The target is bacterial S-adenosylmethionine decarboxylase.

Target sequence: MSYGTELIIDLYKCDESKFTRESIKDWLDELCELIDMEQEDLHFWDYEDVPESEIPYDQPHLIGTSAVQFITTSDIVIHTLEILKEAYINIFTCKDLDSIKAVTFTKDWFGAGQYEYQTIFRGRKSKI

Starting antibody Fv, with heavy and light chains each numbered sequentially: VH: QVQLQESGPGLVKPSETLSLTCTVSGFSVTSHSNHWVRQAPGKGLEWLGVILTKGTTYYNTPFTSRLTISVDTSKNQFSLKLSSVTAADTAVYYCARTEKEALLHWGQGTLVTVSS VL: EIVLTQSPDFQSVTPKEKVTITCRASQSVDDYLHWYQQKPDQSPKLLIKHASQLESGIPSRFSGSGSGTDFTLTINSLEAEDAATYYCQQSYGLLLTFGQGTKLEIK

Backbone model:
């Protein structure tokens, strides 16, 4: 039996109007209820308080909102990219995870035109 | 302390819209996912759809064109509208709430008969 | 769509005997399978969640087992009040489905 699961979700051709802090918070609230995860602290990083002239718009991979949702059983991380219309999600938990439910809900929420996902099991079954 | 109660007309004419409301108490209607399930007389349980905590809906495939589930947070209620009904829609309709991915809390059910 | 097929459709059983009801899923649902009891003119009642977890307040004579596609509900010493219809239900995806039901009667 492994320590836990890391679900990796890559979203493409998204609806970037869903990349706001409010929308990401709503997504996390609904996702965590849906997959039975207990939320703890939520932290955002973006350019909200950065002067417009200092925002590196010429580097599309830097333009977005990131969030870490701590859950009792580890964390959920999202990285949205408004210019590229992409989002990158990690769900790491030592609790059982309904990966199909999480993937389907998440791609629907962000309006992804294309998506990929993979599951990585963390830890060794015969832990030494 | 968690309670759900269905209400609405017991008789609906064919081709019209069946409209039901579930009044919840002991919790906010937006704190959990809420479901509609029906049971035709003498038949098994049929899941109709769900409304999630932020209003996202998913409907069982045969109902996607006819079913609307909505929430009224001010009244602590969620509702079902099923358009273009026929006799096949005669059933007991239940509202239910998810807890830890299972349907733990159920209303008592209300019979809706579709008849002219 | 994930189809759940229960067996048997109907069973007539003597009190104090062991009862086994099976549920087979058309594809893996891992352990996202739940069991409900429904008595005549009553709402369904959750018995077992996540294949094997007994819900609070449910008698210990009820147990569940299985994962993936094959699941079993067991009543180890049947009592008269256990006469009911039993349903399995999956929550693996966002579209829930129920089994067709198994009616249990007491001889």
């Amino acid at each position: 039996m492994s320590y836990g699961t890391e679900l990796i979700i890559d979203l493409y051709k998204c609806d970037e109007s869903k990349f706001t802090r409010e929308s990401i918070k709503d997504w996390l609230d609904e996702l965590c209820e849906l997959i039975d995860m207990e939320q703890e602290d939520l932290h955002f990083w973006d350019y909200e308080d950065v002067p417009e002239s200092e925002i590196p718009y010429d580097q599309p991979h830097l333009i977005g909102t990131s969030a870490v949702q701590f859950i009792t059983t580890s964390d959920i991380v999202i990285h949205t990219l408004e210019i590229l219309k992409e989002a990158y999600i990690n769900i790491f938990t030592c609790k059982d995870l309904d990966s199909i439910k999480a993937v389907t809900f998440t791609k629907d929420w962000f309006g992804a035109g294309q998506y990929e996902y993979q599951t990585i099991f963390r830890g060794r079954k015969s832990k030494i | 302390q968690v309670q759900l109660q269905e209400s609405g007309p017991g008789l609906v004419k064919p081709s019209e819209t069946l409209s039901l409301t579930c009044t919840v108490s002991g919790f906010s209607v937006t704190s959990h996912s809420n479901h509609w399930v029906r049971q035709a007389p003498g038949k098994g349980l049929e899941w109709l759809g769900v409304i999630l905590t932020k209003g996202t809906t998913y409907y069982n495939t045969p109902f996607t064109s006819r079913l609307t589930i909505s929430v009224d947070t001010s009244k602590n209620q969620f509702s079902l509208k099923l358009s273009s009904v026929t006799a096949a829609d005669t059933a007991v309709y239940y509202c239910a709430r998810t807890e830890k991915e299972a349907l733990l809390h159920w209303g008592q059910g209300t019979l809706v008969t579709v008849s002219s | 769509e994930i189809v759940l097929t229960q067996s048997p459709d109907f069973q007539s059983v003597t009190p104090k005997e062991k009862v086994t009801i099976t549920c087979r899923a058309s594809q893996s649902v891992d352990d996202y399978l739940h069991w409900y009891q429904q008595k005549p003119d009553q709402s369904p009642k959750l018995l077992i969640k996540h294949a094997s977890q007994l819900e609070s307040g449910i008698p210990s004579r009820f147990s569940g087992s299985g994962s993936g596609t094959d699941f079993t509900l067991t009543i180890n010493s049947l009592e008269a009040e256990d006469a009911a219809t039993y349903y399995c239900q999956q929550s693996y995806g966002l579209l829930l489905t129920f089994g067709q039901g198994t009616k249990l009667e007491i001889k």

Every verdict on binding comes from a prediction of the interface, so structures and outcomes alike are computed rather than measured.

## Step 1: light 92

Light Y92Q, in CDR-L3, is expected to enhance affinity. The tyrosine lies against target D98 and I100, whereas glutamine keeps only I100, and heavy T56 loses touch with target F105. These losses do not explain the gain. The variant becomes the template, the best design so far, on which further substitutions are made.

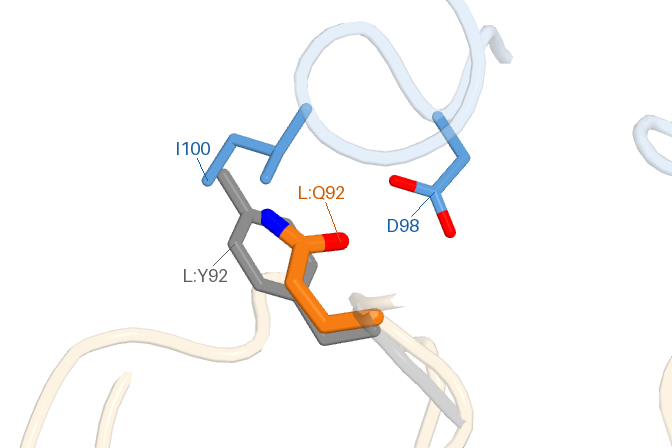
Light Y92Q, with the old side chain gray, the new one orange, and target D98 and I100 blue. Throughout, dashed lines are the polar contacts of just the one model drawn; the text follows the consensus of the predictions, so the two can differ.

## Step 2: heavy 55 and light 92

Heavy G55N with light Q92Y greatly reduces predicted binding, and no reliable pose emerges. Since Q92Y only restores the starting residue, suspicion falls on G55N. This CDR-H2 glycine makes a backbone hydrogen bond to target E30, an arrangement a side chain may disturb.

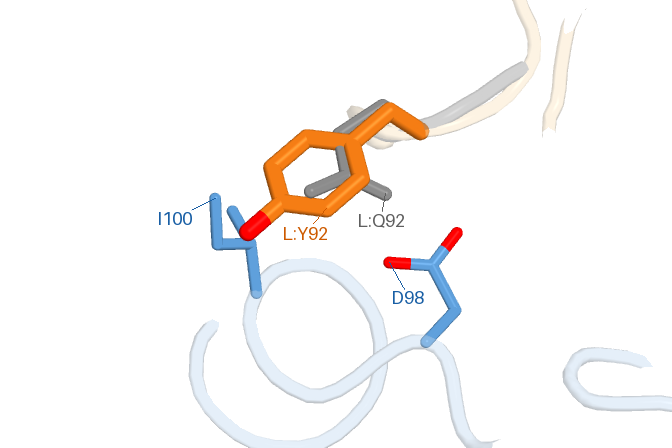
Light Q92Y, overlaid on the template's pose, with target D98 and I100.

## Step 3: heavy 31 and 53

The calculation strongly disfavors heavy S31G with heavy T53F. In the template, S31 grazes target E33, while T53 rests on it and makes a backbone hydrogen bond to target E30. A phenyl ring might crowd this helix, but the variant cannot be placed with confidence.

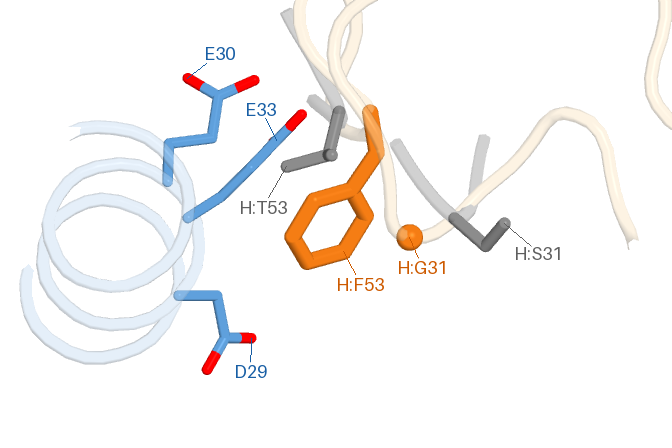
Heavy T53F and S31G near target D29, E30 and E33.

## Step 4: heavy 53 and light 32

Pairing heavy T53R with light Y32F is expected to hurt. Arginine gains a salt bridge to target E30, but heavy S33 loses its hydrogen bonds to target E33. Phenylalanine still touches target D98 yet, lacking the hydroxyl, cannot bond to the target backbone at L97 and D98. Either loss could outweigh the new bridge.

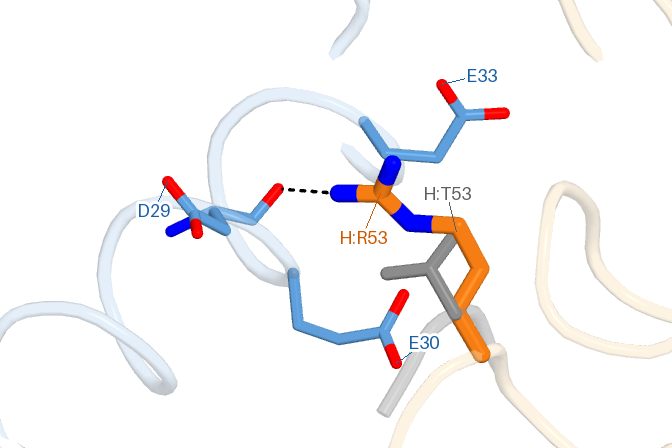
Heavy T53R beside target D29, E30 and E33.

## Step 5: heavy 52 and light 31

With heavy L52R and light D31Y, predicted binding is sharply reduced, and the pose is uncertain. The template's leucine nestles against target E30, L34 and F105, while its aspartate sits near target D96. Burying arginine in the leucine's largely nonpolar site is a plausible cost, though neither substitution is tested alone.

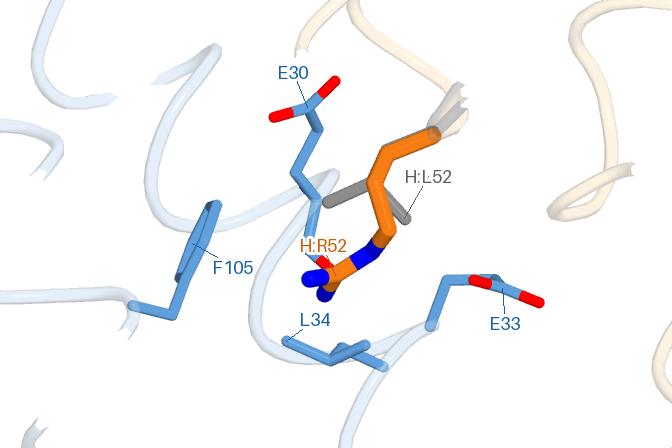
Heavy L52R, overlaid on the template's pose, with target E30, E33, L34 and F105.

## Step 6: light 30 and 31

Light D30E and D31K, both in CDR-L1, are expected to enhance affinity greatly. Lysine replaces a like-charge approach to target D96 with a salt bridge. Light 30, previously without a steady contact, now brushes target L97 and I100, and light Q92 gains a hydrogen bond to target D98. Relief of repulsion is a likely contributor, but the credit belongs to the pair, and both enter the template.

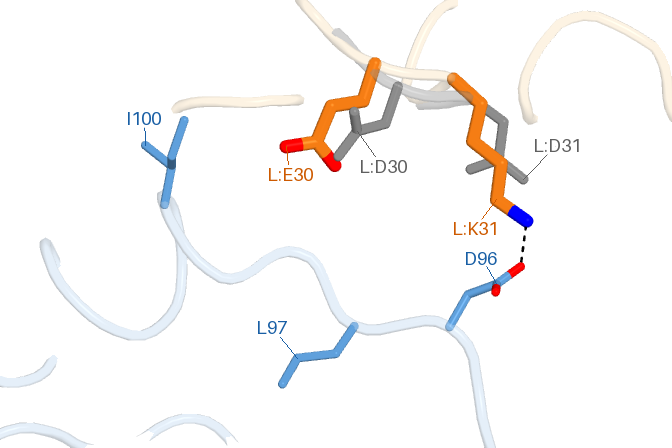
Light D31K and D30E with target D96, L97 and I100.

## Step 7: light 31

Light K31R leaves predicted binding essentially unchanged. Arginine only skims target D96, without the salt bridge, and a hydrogen bond to target D98 passes from light Q92 to the backbone of light G93. Avoiding a negative charge here may therefore matter more than forming the bridge. The template keeps lysine.

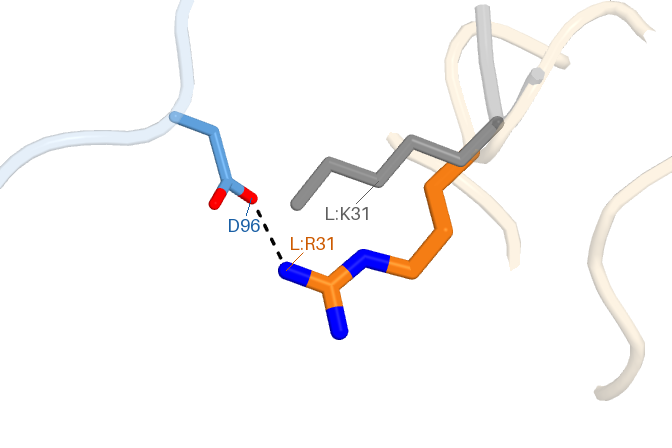
Light K31R beside target D96.

## Step 8: heavy 32 and light 91

Heavy H32N together with light S91N is favored by the calculation, and both join the template. Each asparagine behaves like its predecessor: heavy 32 lightly touches target E33, and light 91 keeps its backbone hydrogen bond to target K101. Heavy E101 newly meets target I35, suggesting a subtle adjustment in fit that cannot be assigned to either substitution.

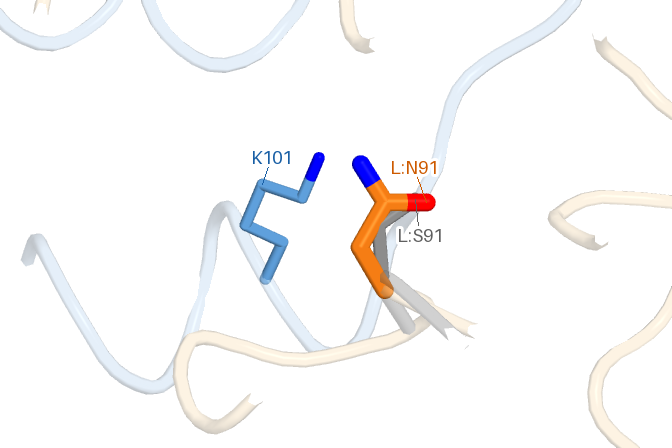
Light S91N beside target K101.

## Step 9: heavy 52 and 55

Heavy L52V plus G55A is expected to reduce affinity substantially. The shorter valine retains target E30 and L34 but misses F105, and alanine loses the glycine's backbone bond to target E30. The pose shifts, with heavy K54 and T56 also giving up some contact with that glutamate. CDR-H2 appears to need a precise fit, which either change could spoil.

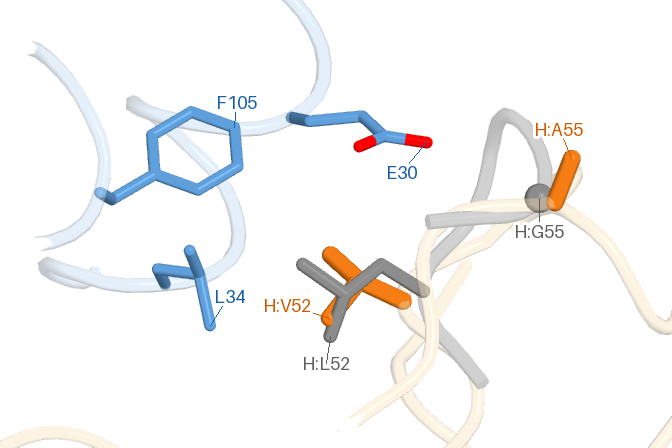
Heavy L52V and G55A with target E30, L34 and F105.

## Step 10: heavy 52 and 101

Combining heavy L52M and E101F reduces predicted binding. Methionine preserves the leucine's partners. In CDR-H3, phenylalanine stays against target I35 and D36 and removes the like-charge approaches to target D36 and D98, but forfeits the salt bridge to target K101. Heavy K100 also leaves target D36, and light Q92 loses its bond to target D98, so the cost may be spread across several sites.

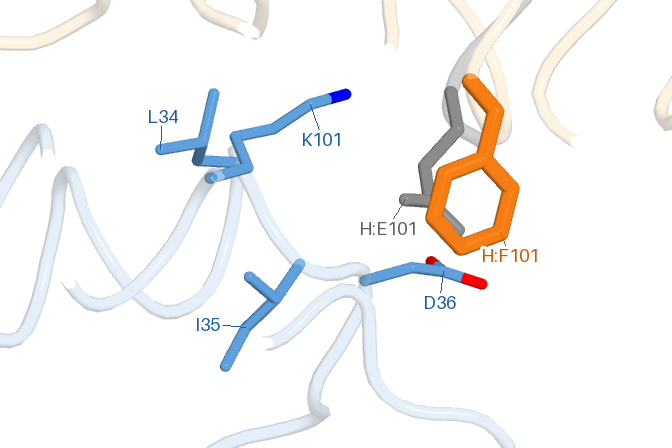
Heavy E101F among target L34, I35, D36 and K101.

## Step 11: light 32

On its own, light Y32V is expected to hurt considerably. Tyrosine lies against target D98 and hydrogen-bonds to the target backbone at L97 and D98. Valine makes no lasting contact, and the bridge from light K31 to target D96 also disappears. The position seems to need both reach and a hydrogen-bond donor.

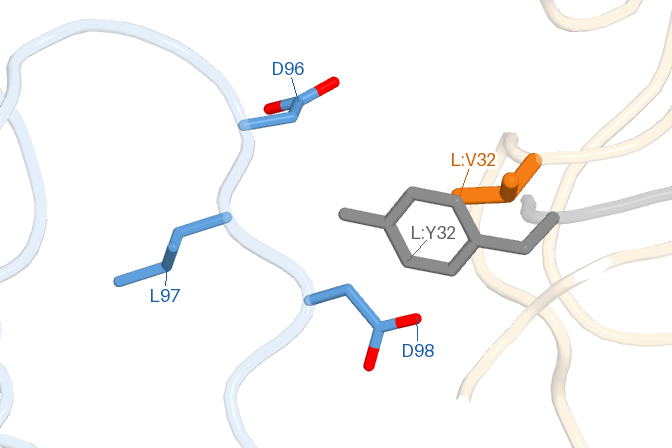
Light Y32V with target D96, L97 and D98.

## Step 12: heavy 52

Heavy L52H is strongly disfavored by the calculation. Histidine still meets target E30 and L34 but loses F105, while light L94 parts from target L34 and K101. A flat, polar ring probably suits this hydrophobic patch less well than leucine, with consequences for both antibody chains.

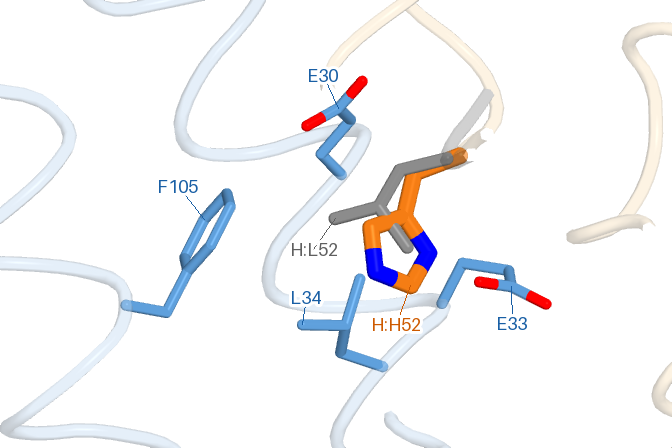
Heavy L52H with target E30, E33, L34 and F105.

## Step 13: light 91

After light N91D, predicted binding is about the same. Aspartate keeps the backbone bond to target K101 and adds a salt bridge, but heavy E101 loses its own bridge to that lysine, and light Q92 its bond to target D98. This looks like an exchange of partners with no net gain. Asparagine stays in the template.

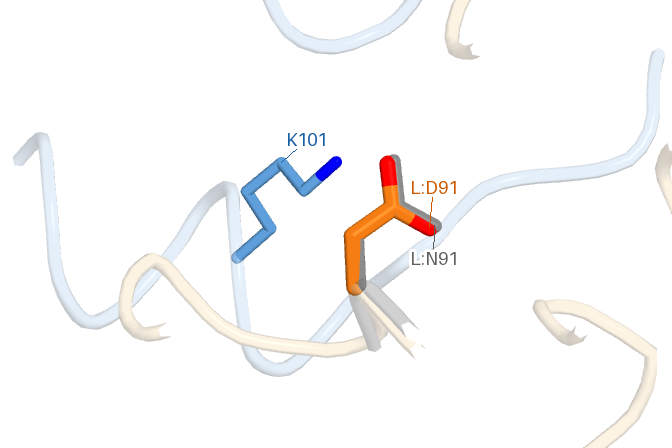
Light N91D beside target K101.

## Step 14: heavy 58 and light 31

Heavy Y58R with light K31R is expected to reduce affinity severely, and yields no dependable pose. In the template, the tyrosine hydrogen-bonds to target D108 and the lysine pairs with target D96. Because K31R alone is neutral in step 7, Y58R is the likelier cause, despite the acidic partner nearby.

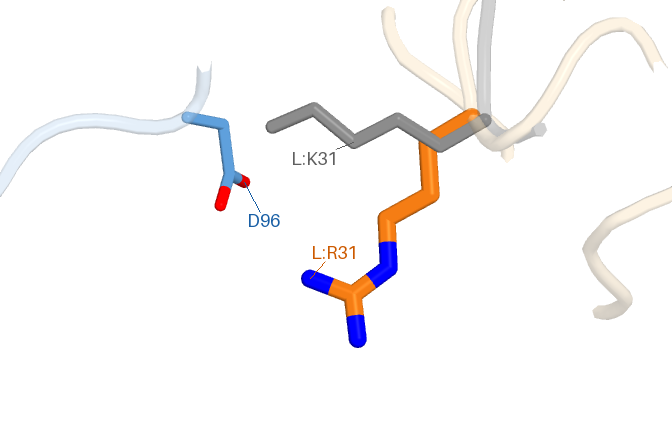
Light K31R, overlaid on the template's pose, with target D96.

## Step 15: light 92 and 94

Light Q92R and L94E together leave predicted binding much reduced. Arginine keeps target I100 and exchanges the hydrogen bond to target D98 for a salt bridge. Leucine spans target L34, K101, T104 and F105, of which glutamate retains only T104. The lost hydrophobic contact probably outweighs anything the new charge pair offers.

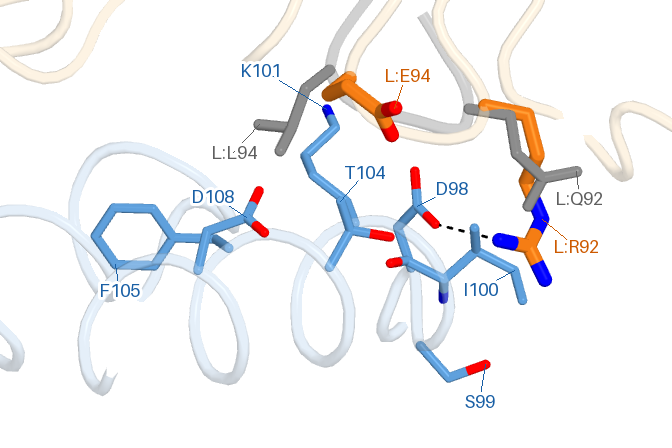
Light L94E and Q92R with target D98, S99, I100, K101, T104, F105 and D108.

## Step 16: light 32 and 91

Light Y32R with N91W is expected neither to help nor to hurt appreciably. Arginine keeps the tyrosine's bond to the target L97 backbone and forms salt bridges with target D96 and D98. Tryptophan retains the backbone bond to target K101 and adds packing there and on target L34. Meanwhile light K31 loses its bridge and light Q92 its hydrogen bond, and light E30 approaches the like-charged target D96. Gains and losses appear to cancel, and the template stands.

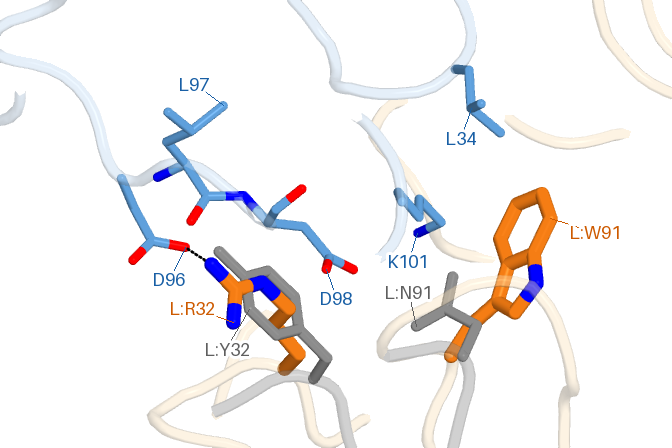
Light Y32R and N91W with target L34, D96, L97, D98 and K101.

## What the predictions favor

The best design is the template from step 8, carrying heavy H32N and light D30E, D31K, S91N and Y92Q. Its interface is modelled with confidence, and predicted binding is greatly improved over the start.

Final sequence: VH: QVQLQESGPGLVKPSETLSLTCTVSGFSVTSNSNHWVRQAPGKGLEWLGVILTKGTTYYNTPFTSRLTISVDTSKNQFSLKLSSVTAADTAVYYCARTEKEALLHWGQGTLVTVSS VL: EIVLTQSPDFQSVTPKEKVTITCRASQSVEKYLHWYQQKPDQSPKLLIKHASQLESGIPSRFSGSGSGTDFTLTINSLEAEDAATYYCQQNQGLLLTFGQGTKLEIK

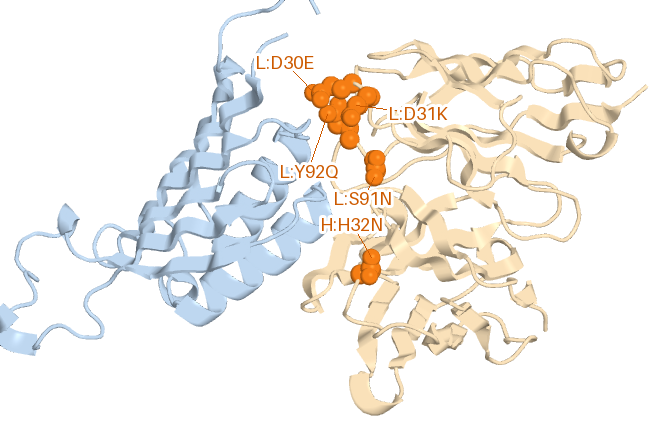
The final complex, with the target pale blue, the binder pale orange, and side chains that differ from the start as orange spheres.

The predictions favor a hydrophobic center with polar edges. Leucines at heavy 52 and light 94 cover target L34 and F105, and every variant replacing either fares worse, although only heavy L52H is tested alone.

Along the target's acidic helix, the favored design keeps heavy K54 paired with D26 and D29, heavy G55 and T56 bonded to E30, and the small heavy S33 and T53 against E33. Heavy Y58 bonds to target D108, and heavy E101 pairs with target K101. Support for these residues comes from contacts or paired substitutions only.

Facing the target's D96 to D98 loop, the calculation prefers lysine or arginine at light 31, glutamine over tyrosine at light 92, and a long hydrogen-bond donor at light 32: tyrosine, or arginine alongside light W91. Light 91 bonds through its backbone and accepts varied side chains.

The predictions argue against polar or charged residues in the hydrophobic center, a side chain at heavy 55, bulk at heavy 53, and a short nonpolar residue at light 32. An added salt bridge is not expected to help when it comes at the price of existing contacts.